The target was a NadR/Ttd14 AAA domain-containing protein from Acetonema longum. Its site was a helical surface on which aliphatic and aromatic side chains lay among several glutamates. The binder was a nanobody, numbered here sequentially along its chain, as is the target.

Target sequence: MNTMRIAIAGAHGIGKSFLANQLVEQCGYPLLTGVAGKVANVMGVKTIKDMEDESIETKMAYQSLVYWEMKELELEHQSFVADRSLYDVIAYMVWYGIPAHVGMFYHELAESQPYDLIIHCPIPDGFAPPEVRNGYKGNSRHELFNGILEVLLRRSQRDKQILWLPKERDQWLSISMNAIKDMLN

Starting nanobody: QVKLEESGGGSVQAGGSLRLSCAASGHIERILLVGWFRQVPGKEREGVARILSEPGIIWYADSVRDRFTISQDNAKNTVYLQMNSLKLEDTAIYYCTLIQLLRGGGSTLERVWGQGTQVTVSS

Predicted structure:
């Protein structure tokens, strides 16, 4: 196996991008990142955080455009580390209340383009979001999103490798690298 | 480079109909979204109708639902907005827009706007 298609899945702001950069430094694969911000800019939405205040139809268009941009970037590379998976996008569709048939359509498409490894990052020990947003307190928003994402990942019908990382964030790199090395053998 | 040309605007009495057309020309690869926005002087541009090409979902603003119909002719790269039962509040500059996916070189999204066409509804 000379190619590795790796996606890191998990809630926003928990350290996925840091792990992604560490993996790229170790493996030398291209980093696929920044799609959410690029799409928000193209749509004229000021910030990704402001997306929660948008209509359901704007949210659906946004997540759909993110999905297609990510899919095309992934098709352009034989090996990569992506700082989110296509399943993360589908989890946001559920999170925003987008009709289920839209999410199911994209789920079927994601199943046709499998990853070699999905690295799932849980809410790590000691995680403290910097502030309360939209009336939610603590990491309840992160826990709810992660719950949706875990269901979607467990419903994936591939014999693909899902690596479930522990809550101890300082173990993430070593566990991930061991899994990658095992797959290259 | 993609260009969008709107046509079909003009003046009409309340209760009347107009059909806007938007023809796309130039380098078109994969259209993901087409739509119509409008802008009333002194107000922000607002979405009117759009088609999300896959999975093929059509959306309308509540203010125009059941009166306006968006459609497209893929063979002509043209988007239409049929506006029926027009009201005074429909008076605005109407803009066509698309977002396309350009392949290669790190894959990019491109948003294009038309220059706008005036619709004026009088009583």
């Amino acid at each position: 196996m000379n190619t590795m298609r790796i996606a890191i899945a998990g809630a926003h702001g928990i350290g996925k991008s840091f792990l992604a950069n560490q993996l790229v430094e170790q493996c030398g694969y291209p980093l696929l990142t920044g799609v959410a911000g690029k799409v928000a800019n193209v749509m004229g939405v000021k910030t990704i955080k402001d997306m929660e205040d948008e209509s359901i139809e704007t949210k659906m268009a946004y997540q759909s455009l993110v999905y297609w941009e990510m899919k095309e970037l992934e098709l352009e590379h034989q090996s990569f580390v992506a700082d989110r998976s296509l399943y993360d996008v589908i989890a946001y569709m559920v999170w925003y209340g987008i009709p289920a048939h839209v999410g199911m359509f994209y789920h079927e498409l994601a199943e046709s383009q499998p990853y070699d490894l999905i690295i799932h990052c849980p809410i790590p020990d000691g995680f403290a979001p910097p502030e309360v947003r939209n009336g939610y307190k603590g990491n309840s928003r992160h826990e709810l999103f992660n719950g949706i994402l875990e269901v979607l990942l467990r419903r994936s019908q591939r014999d693909k490798q899902i690596l479930w990382l522990p809550k101890e964030r300082d173990q993430w790199l070593s566990i991930s690298m061991n899994a990658i090395k095992d797959m290259l053998n | 480079q993609v260009k969008l040309e709107e046509s079909g605007g003009g003046s009409v009495q309340a209760g009347g109909s107009l059909r806007l057309s938007c023809a796309a020309s130039g380098h078109i690869e994969r259209i993901l979204l087409v739509g119509w926005f409008r802008q009333v002087p002194g107000k922000e541009r607002e979405g009117v109708a759009r088609i999300l090409s896959e999975p093929g979902i059509i959306w309308y603003a509540d203010s125009v639902r059941d009166r306006f119909t968006i459609s497209q002719d893929n063979a002509k790269n043209t988007v239409y907005l049929q506006m029926n039962s027009l009201k005074l509040e429909d008076t605005a500059i109407y803009y066509c827009t698309l977002i396309q996916l350009l392949r290669g070189g790190g894959s990019t999204l491109e948003r294009v706007w038309g220059q706008g066409t005036q619709v004026t509804v009088s009583s």

All structures and effects described below were computed, and none was confirmed by experiment. Every substitution was made in the nanobody, and each mutant was compared with the parent sequence, the best design up to that point.

## Positions 30 and 54

Owing to arginine 30 to valine and glutamate 54 to aspartate, the predicted complex weakened greatly. In CDR1 and CDR2 respectively, both original residues had packed against target Trp68, and Glu54 also against Phe105. Shorter side chains may have fallen short of these rings, but the mutant could not be placed reliably, and it was discarded.

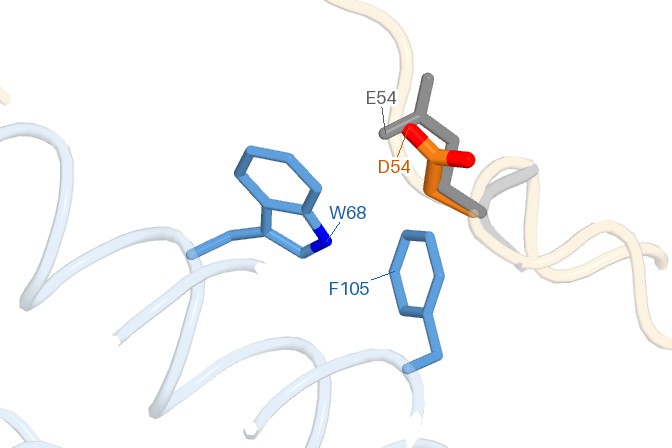
Glutamate 54 to aspartate beside target Trp68 and Phe105, with the old side chain gray, the new one orange and target residues blue. Dashes in these pictures mark polar contacts in a single prediction; some don't hold up in repeat predictions, and the text doesn't count them.

## Position 109

With leucine 109 to isoleucine in CDR3, the nanobody was predicted to bind about as before. The side chain exchanged target Val39 and Val42 for Lys38 and Leu65 while keeping Glu69, apparently an even trade. The parent sequence was retained.

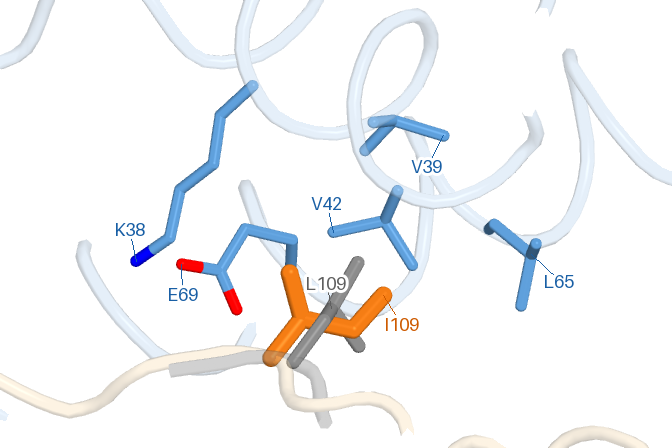
Leucine 109 to isoleucine among target Lys38, Val39, Val42, Leu65 and Glu69.

## Position 99

The change of isoleucine 99 to tyrosine tightened the predicted hold on the target. This CDR3 residue kept its packing against target Val42 and Leu65 and now reached Met43, suggesting that the larger ring covered the hydrophobic patch more fully. Nanobody Leu109 also gained a backbone hydrogen bond to target Glu69. The mutant became the parent sequence.

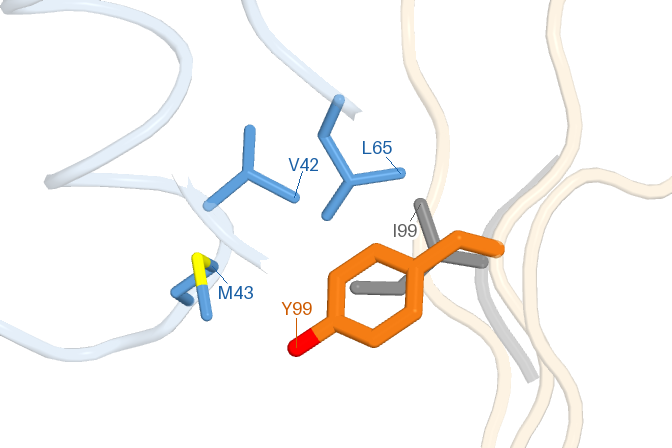
Isoleucine 99 to tyrosine with target Val42, Met43 and Leu65.

## Position 111

Once arginine 111 to alanine was introduced in CDR3, the modelled interaction persisted essentially unaltered. Arg111 had hydrogen-bonded to the backbone of target Met43, whereas alanine only grazed Val42, so that bond seemed dispensable. The substitution was not kept.

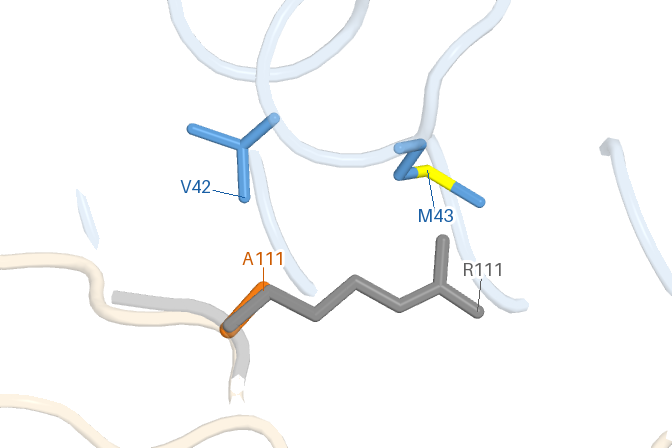
Arginine 111 to alanine near target Val42 and Met43.

## Positions 32 and 52

Leucine 32 to phenylalanine with leucine 52 to asparagine made the nanobody a poorer predicted binder. Phe32 preserved the CDR1 packing on target Leu65 and Trp68, while Asn52 in CDR2 replaced packing against Ser64 with a hydrogen bond. That bond may not have repaid burying a polar group, although the two effects could not be separated. The parent sequence stood.

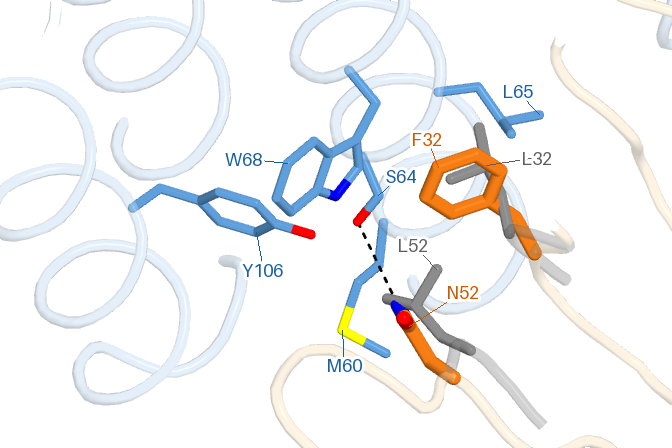
Leucine 32 to phenylalanine and leucine 52 to asparagine with target Met60, Ser64, Leu65, Trp68 and Tyr106.

## Position 111 revisited

Owing to arginine 111 to isoleucine, the modelled complex weakened sharply. Ile111 packed against target Val42, and nanobody Tyr99 lost its own contact there. Since alanine had been tolerated, the branched side chain probably disturbed neighbouring packing, with the missing hydrogen bond mattering little. The mutant was discarded.

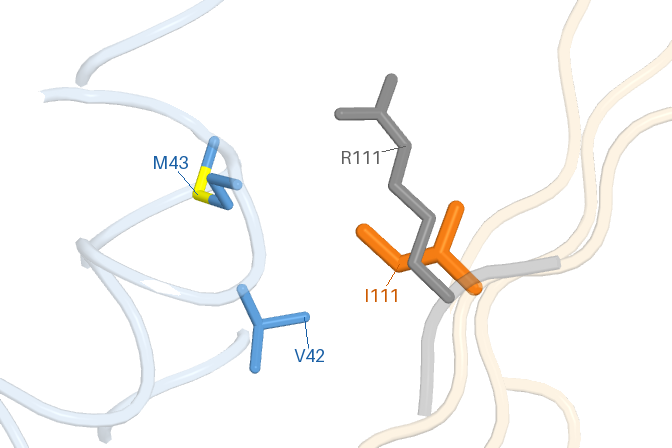
Arginine 111 to isoleucine near target Val42 and Met43.

## Positions 32 and 99

With leucine 32 to tyrosine and tyrosine 99 to valine, the nanobody was predicted to bind far more loosely. No dependable pose emerged. Both original residues had met target Leu65, and either crowding at position 32 or lost reach at 99 could have been responsible. Neither was kept.

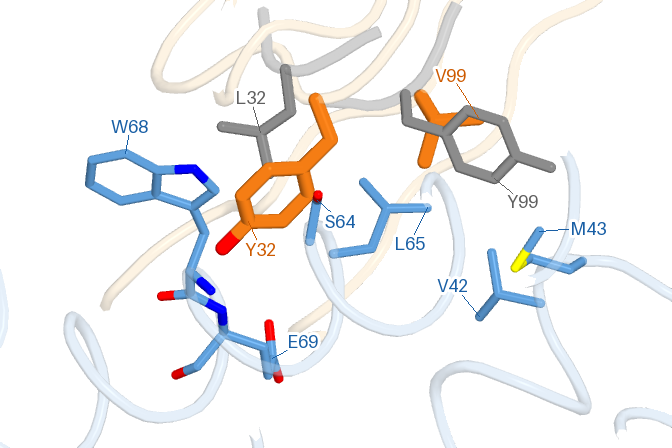
Leucine 32 to tyrosine and tyrosine 99 to valine, laid onto the parent pose, with target Val42, Met43, Leu65 and Trp68.

## Positions 33 and 99

Changing leucine 33 to isoleucine and tyrosine 99 to lysine greatly loosened the predicted hold, again leaving the pose uncertain. Leu33 in CDR1 had rested on target Ala61. A charge would plausibly suit the hydrophobic patch beneath Tyr99 poorly, but lysine was not tested alone. The parent sequence remained.

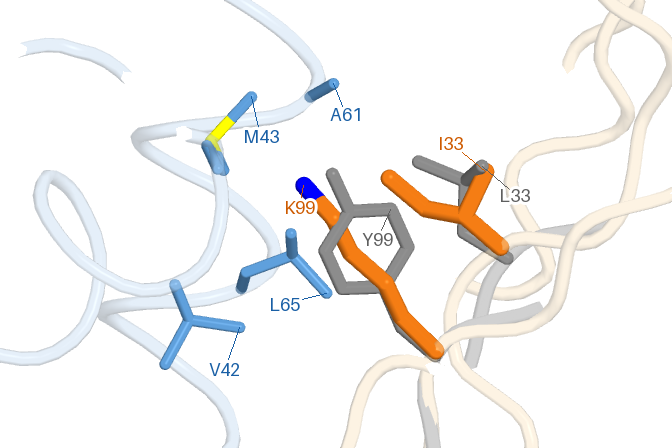
Leucine 33 to isoleucine and tyrosine 99 to lysine, laid onto the parent pose, with target Val42, Met43, Ala61 and Leu65.

## Positions 99 and 106

Once tyrosine 99 to isoleucine and glycine 106 to glutamate were introduced, the computed interaction weakened markedly. The reversion gave up target Met43, undoing the earlier gain. In CDR3, Gly106 had lain near target Leu73 and Glu76, whereas glutamate only brushed Lys38; repulsion from Glu76 may have added to the cost. Both were dropped.

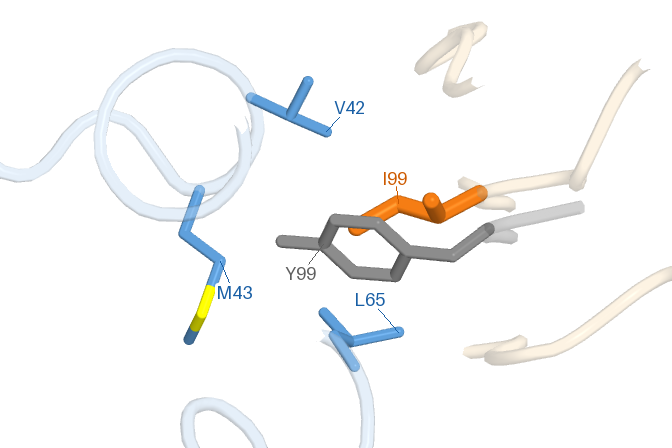
Tyrosine 99 to isoleucine with target Val42, Met43 and Leu65.

## Positions 109 and 111

Leucine 109 to isoleucine with arginine 111 to alanine made the nanobody a better predicted binder. Ile109 packed only on target Glu69, Ala111 gave up the bond to Met43, and nanobody Ser107 regained target Leu73. These mostly reduced contacts did not explain the gain. Neither substitution had helped alone, although Ile109 had been tested before Tyr99 was present. Both entered the parent sequence.

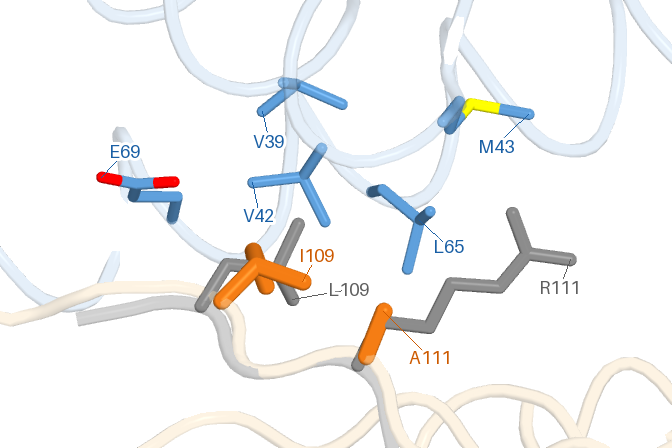
Leucine 109 to isoleucine and arginine 111 to alanine with target Val39, Val42, Met43, Leu65 and Glu69.

## Position 32

After leucine 32 to isoleucine, the predicted complex stayed much as before. Both isomers packed against target Leu65 and Trp68, which appeared indifferent to their branching. Leucine was retained.

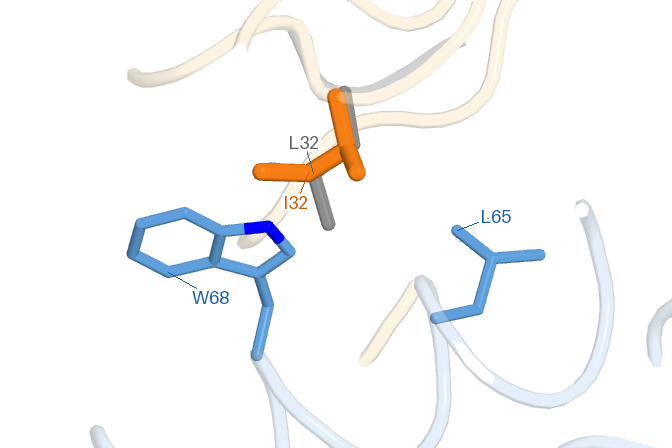
Leucine 32 to isoleucine against target Leu65 and Trp68.

## Positions 50 and 52

With arginine 50 to tyrosine and leucine 52 to threonine in CDR2, the nanobody was predicted to bind much more loosely. Tyr50 still packed on target Glu57 but offered no complementary charge, and the smaller Thr52 scarcely reached Ser64. Nanobody Ile57 also lost target Met60. Either substitution may have contributed, and both were discarded.

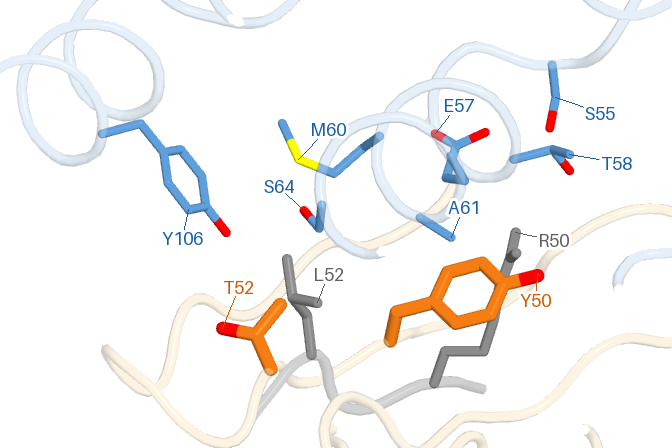
Arginine 50 to tyrosine and leucine 52 to threonine with target Glu57, Thr58, Met60 and Ser64.

## Position 105

Changing glycine 105 to histidine left the predicted hold neither tighter nor looser. This CDR3 glycine had made no consistent contact, and histidine merely skimmed target Glu76, suggesting a peripheral position. Glycine was retained.

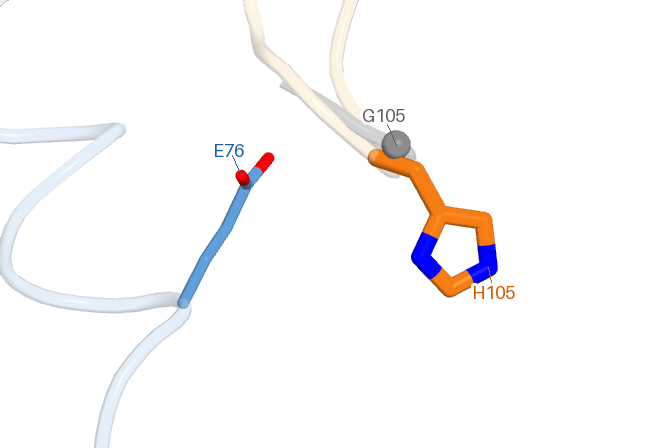
Glycine 105 to histidine near target Glu76.

## Position 108

Once threonine 108 to isoleucine was introduced in CDR3, the modelled interaction was little changed. Both residues only grazed target Glu69, so the added hydrophobicity presumably found nothing to bury against. The parent sequence stood.

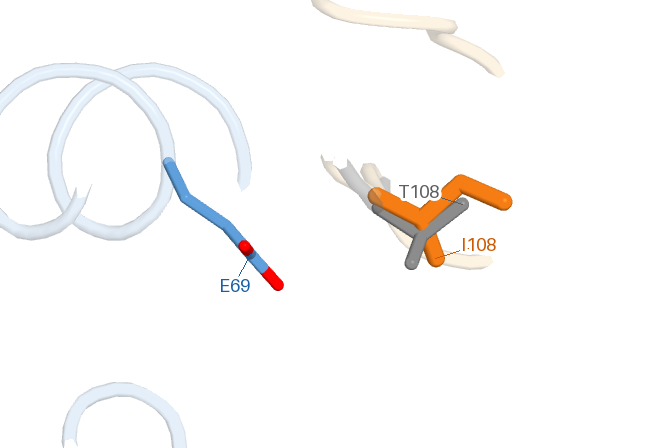
Threonine 108 to isoleucine near target Glu69.

## Position 56

Glycine 56 to arginine in CDR2 improved predicted binding. Neither residue contacted the target steadily, but nearby Glu54 gained a backbone hydrogen bond to target Trp68. The effect was therefore probably indirect, perhaps through the shape of the loop. The mutant became the parent sequence.

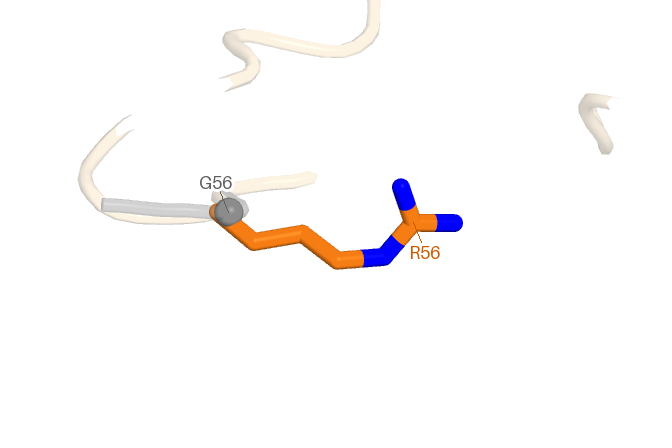
Glycine 56 to arginine, with no target residue close enough to be drawn.

## Position 30

After arginine 30 to lysine, the predicted complex held about as well. Lysine kept the packing against target Trp68 but lost a salt bridge to Glu72, which seemingly contributed little. Arginine was retained.

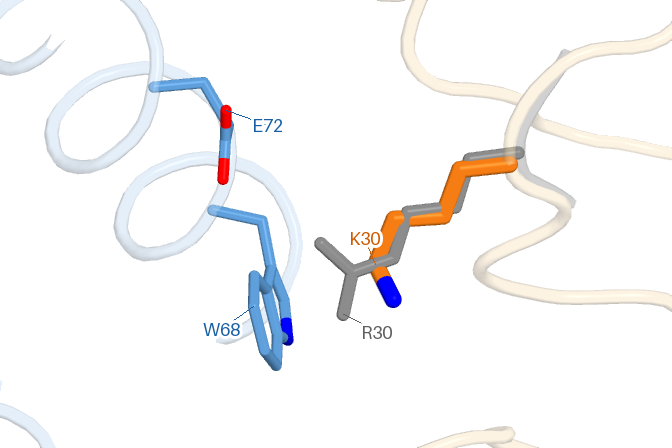
Arginine 30 to lysine with target Trp68 and Glu72.

## Position 59

With tryptophan 59 to tyrosine in CDR2, the nanobody was expected to bind as before. Either ring packed against target Glu57, so the smaller aromatic apparently sufficed. It was not carried forward.

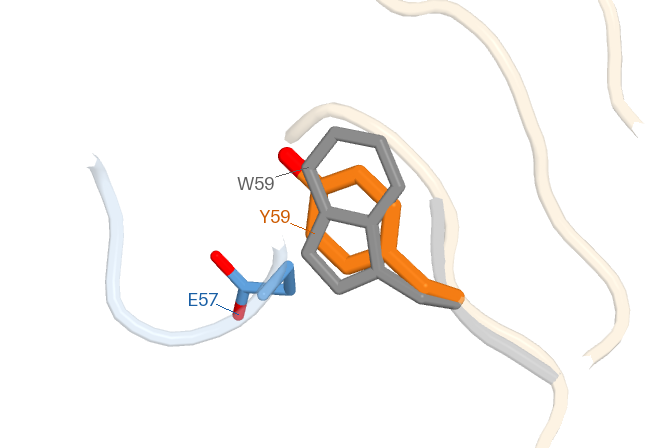
Tryptophan 59 to tyrosine against target Glu57.

## Positions 52 and 106

Changing leucine 52 to alanine and glycine 106 to serine loosened the predicted hold severely. Ala52 no longer reached target Ser64, Ser106 lost the backbone hydrogen bond to target Glu76, and the pose shifted. Lost bulk, lost glycine flexibility or both may have been responsible. Neither substitution was kept.

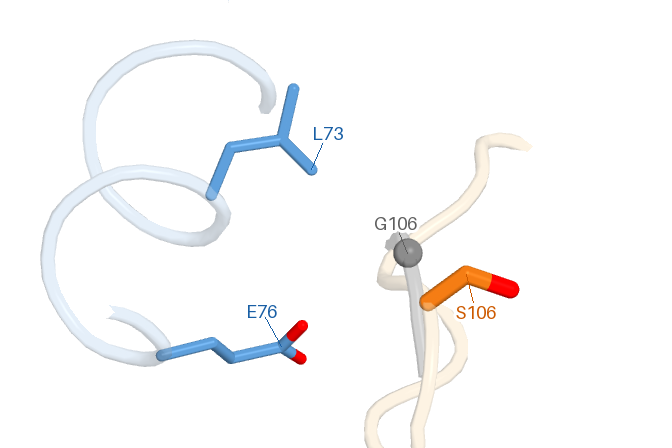
Glycine 106 to serine near target Leu73 and Glu76.

## The resulting design and its interface

The best design combined glycine 56 to arginine, isoleucine 99 to tyrosine, leucine 109 to isoleucine and arginine 111 to alanine. Its interface was confidently modelled, and it was predicted to bind far better than the starting nanobody.

Final nanobody: QVKLEESGGGSVQAGGSLRLSCAASGHIERILLVGWFRQVPGKEREGVARILSEPRIIWYADSVRDRFTISQDNAKNTVYLQMNSLKLEDTAIYYCTLYQLLRGGGSTIEAVWGQGTQVTVSS

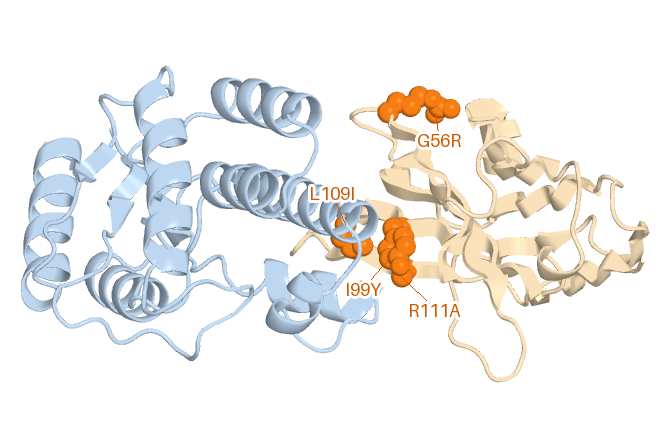
The whole final complex, with the target pale blue, the nanobody pale orange and side chains differing from the start as orange spheres.

The predictions favored hydrophobic coverage of the target's helices: tyrosine at nanobody position 99 over target Val42, Met43 and Leu65, and leucine or isoleucine at 32 against Leu65 and Trp68. They also accepted a long basic residue at 30 beside target Trp68, and tryptophan or tyrosine at 59 against Glu57. Nanobody Glu54 and Pro55 met target Phe105 and Tyr106, while Arg103 paired with target Glu72 and the following CDR3 backbone bonded to Glu76. Arg56, and Ile109 together with Ala111, were favored for less evident reasons.

The clearest substitution to avoid was isoleucine at 111. Smaller or charged residues at 99, and replacements of Arg50, Leu52, Glu54 or Gly106, also accompanied weaker predicted binding, although that evidence came mostly from paired substitutions. Positions 105 and 108 tolerated the changes tried but offered no predicted gain.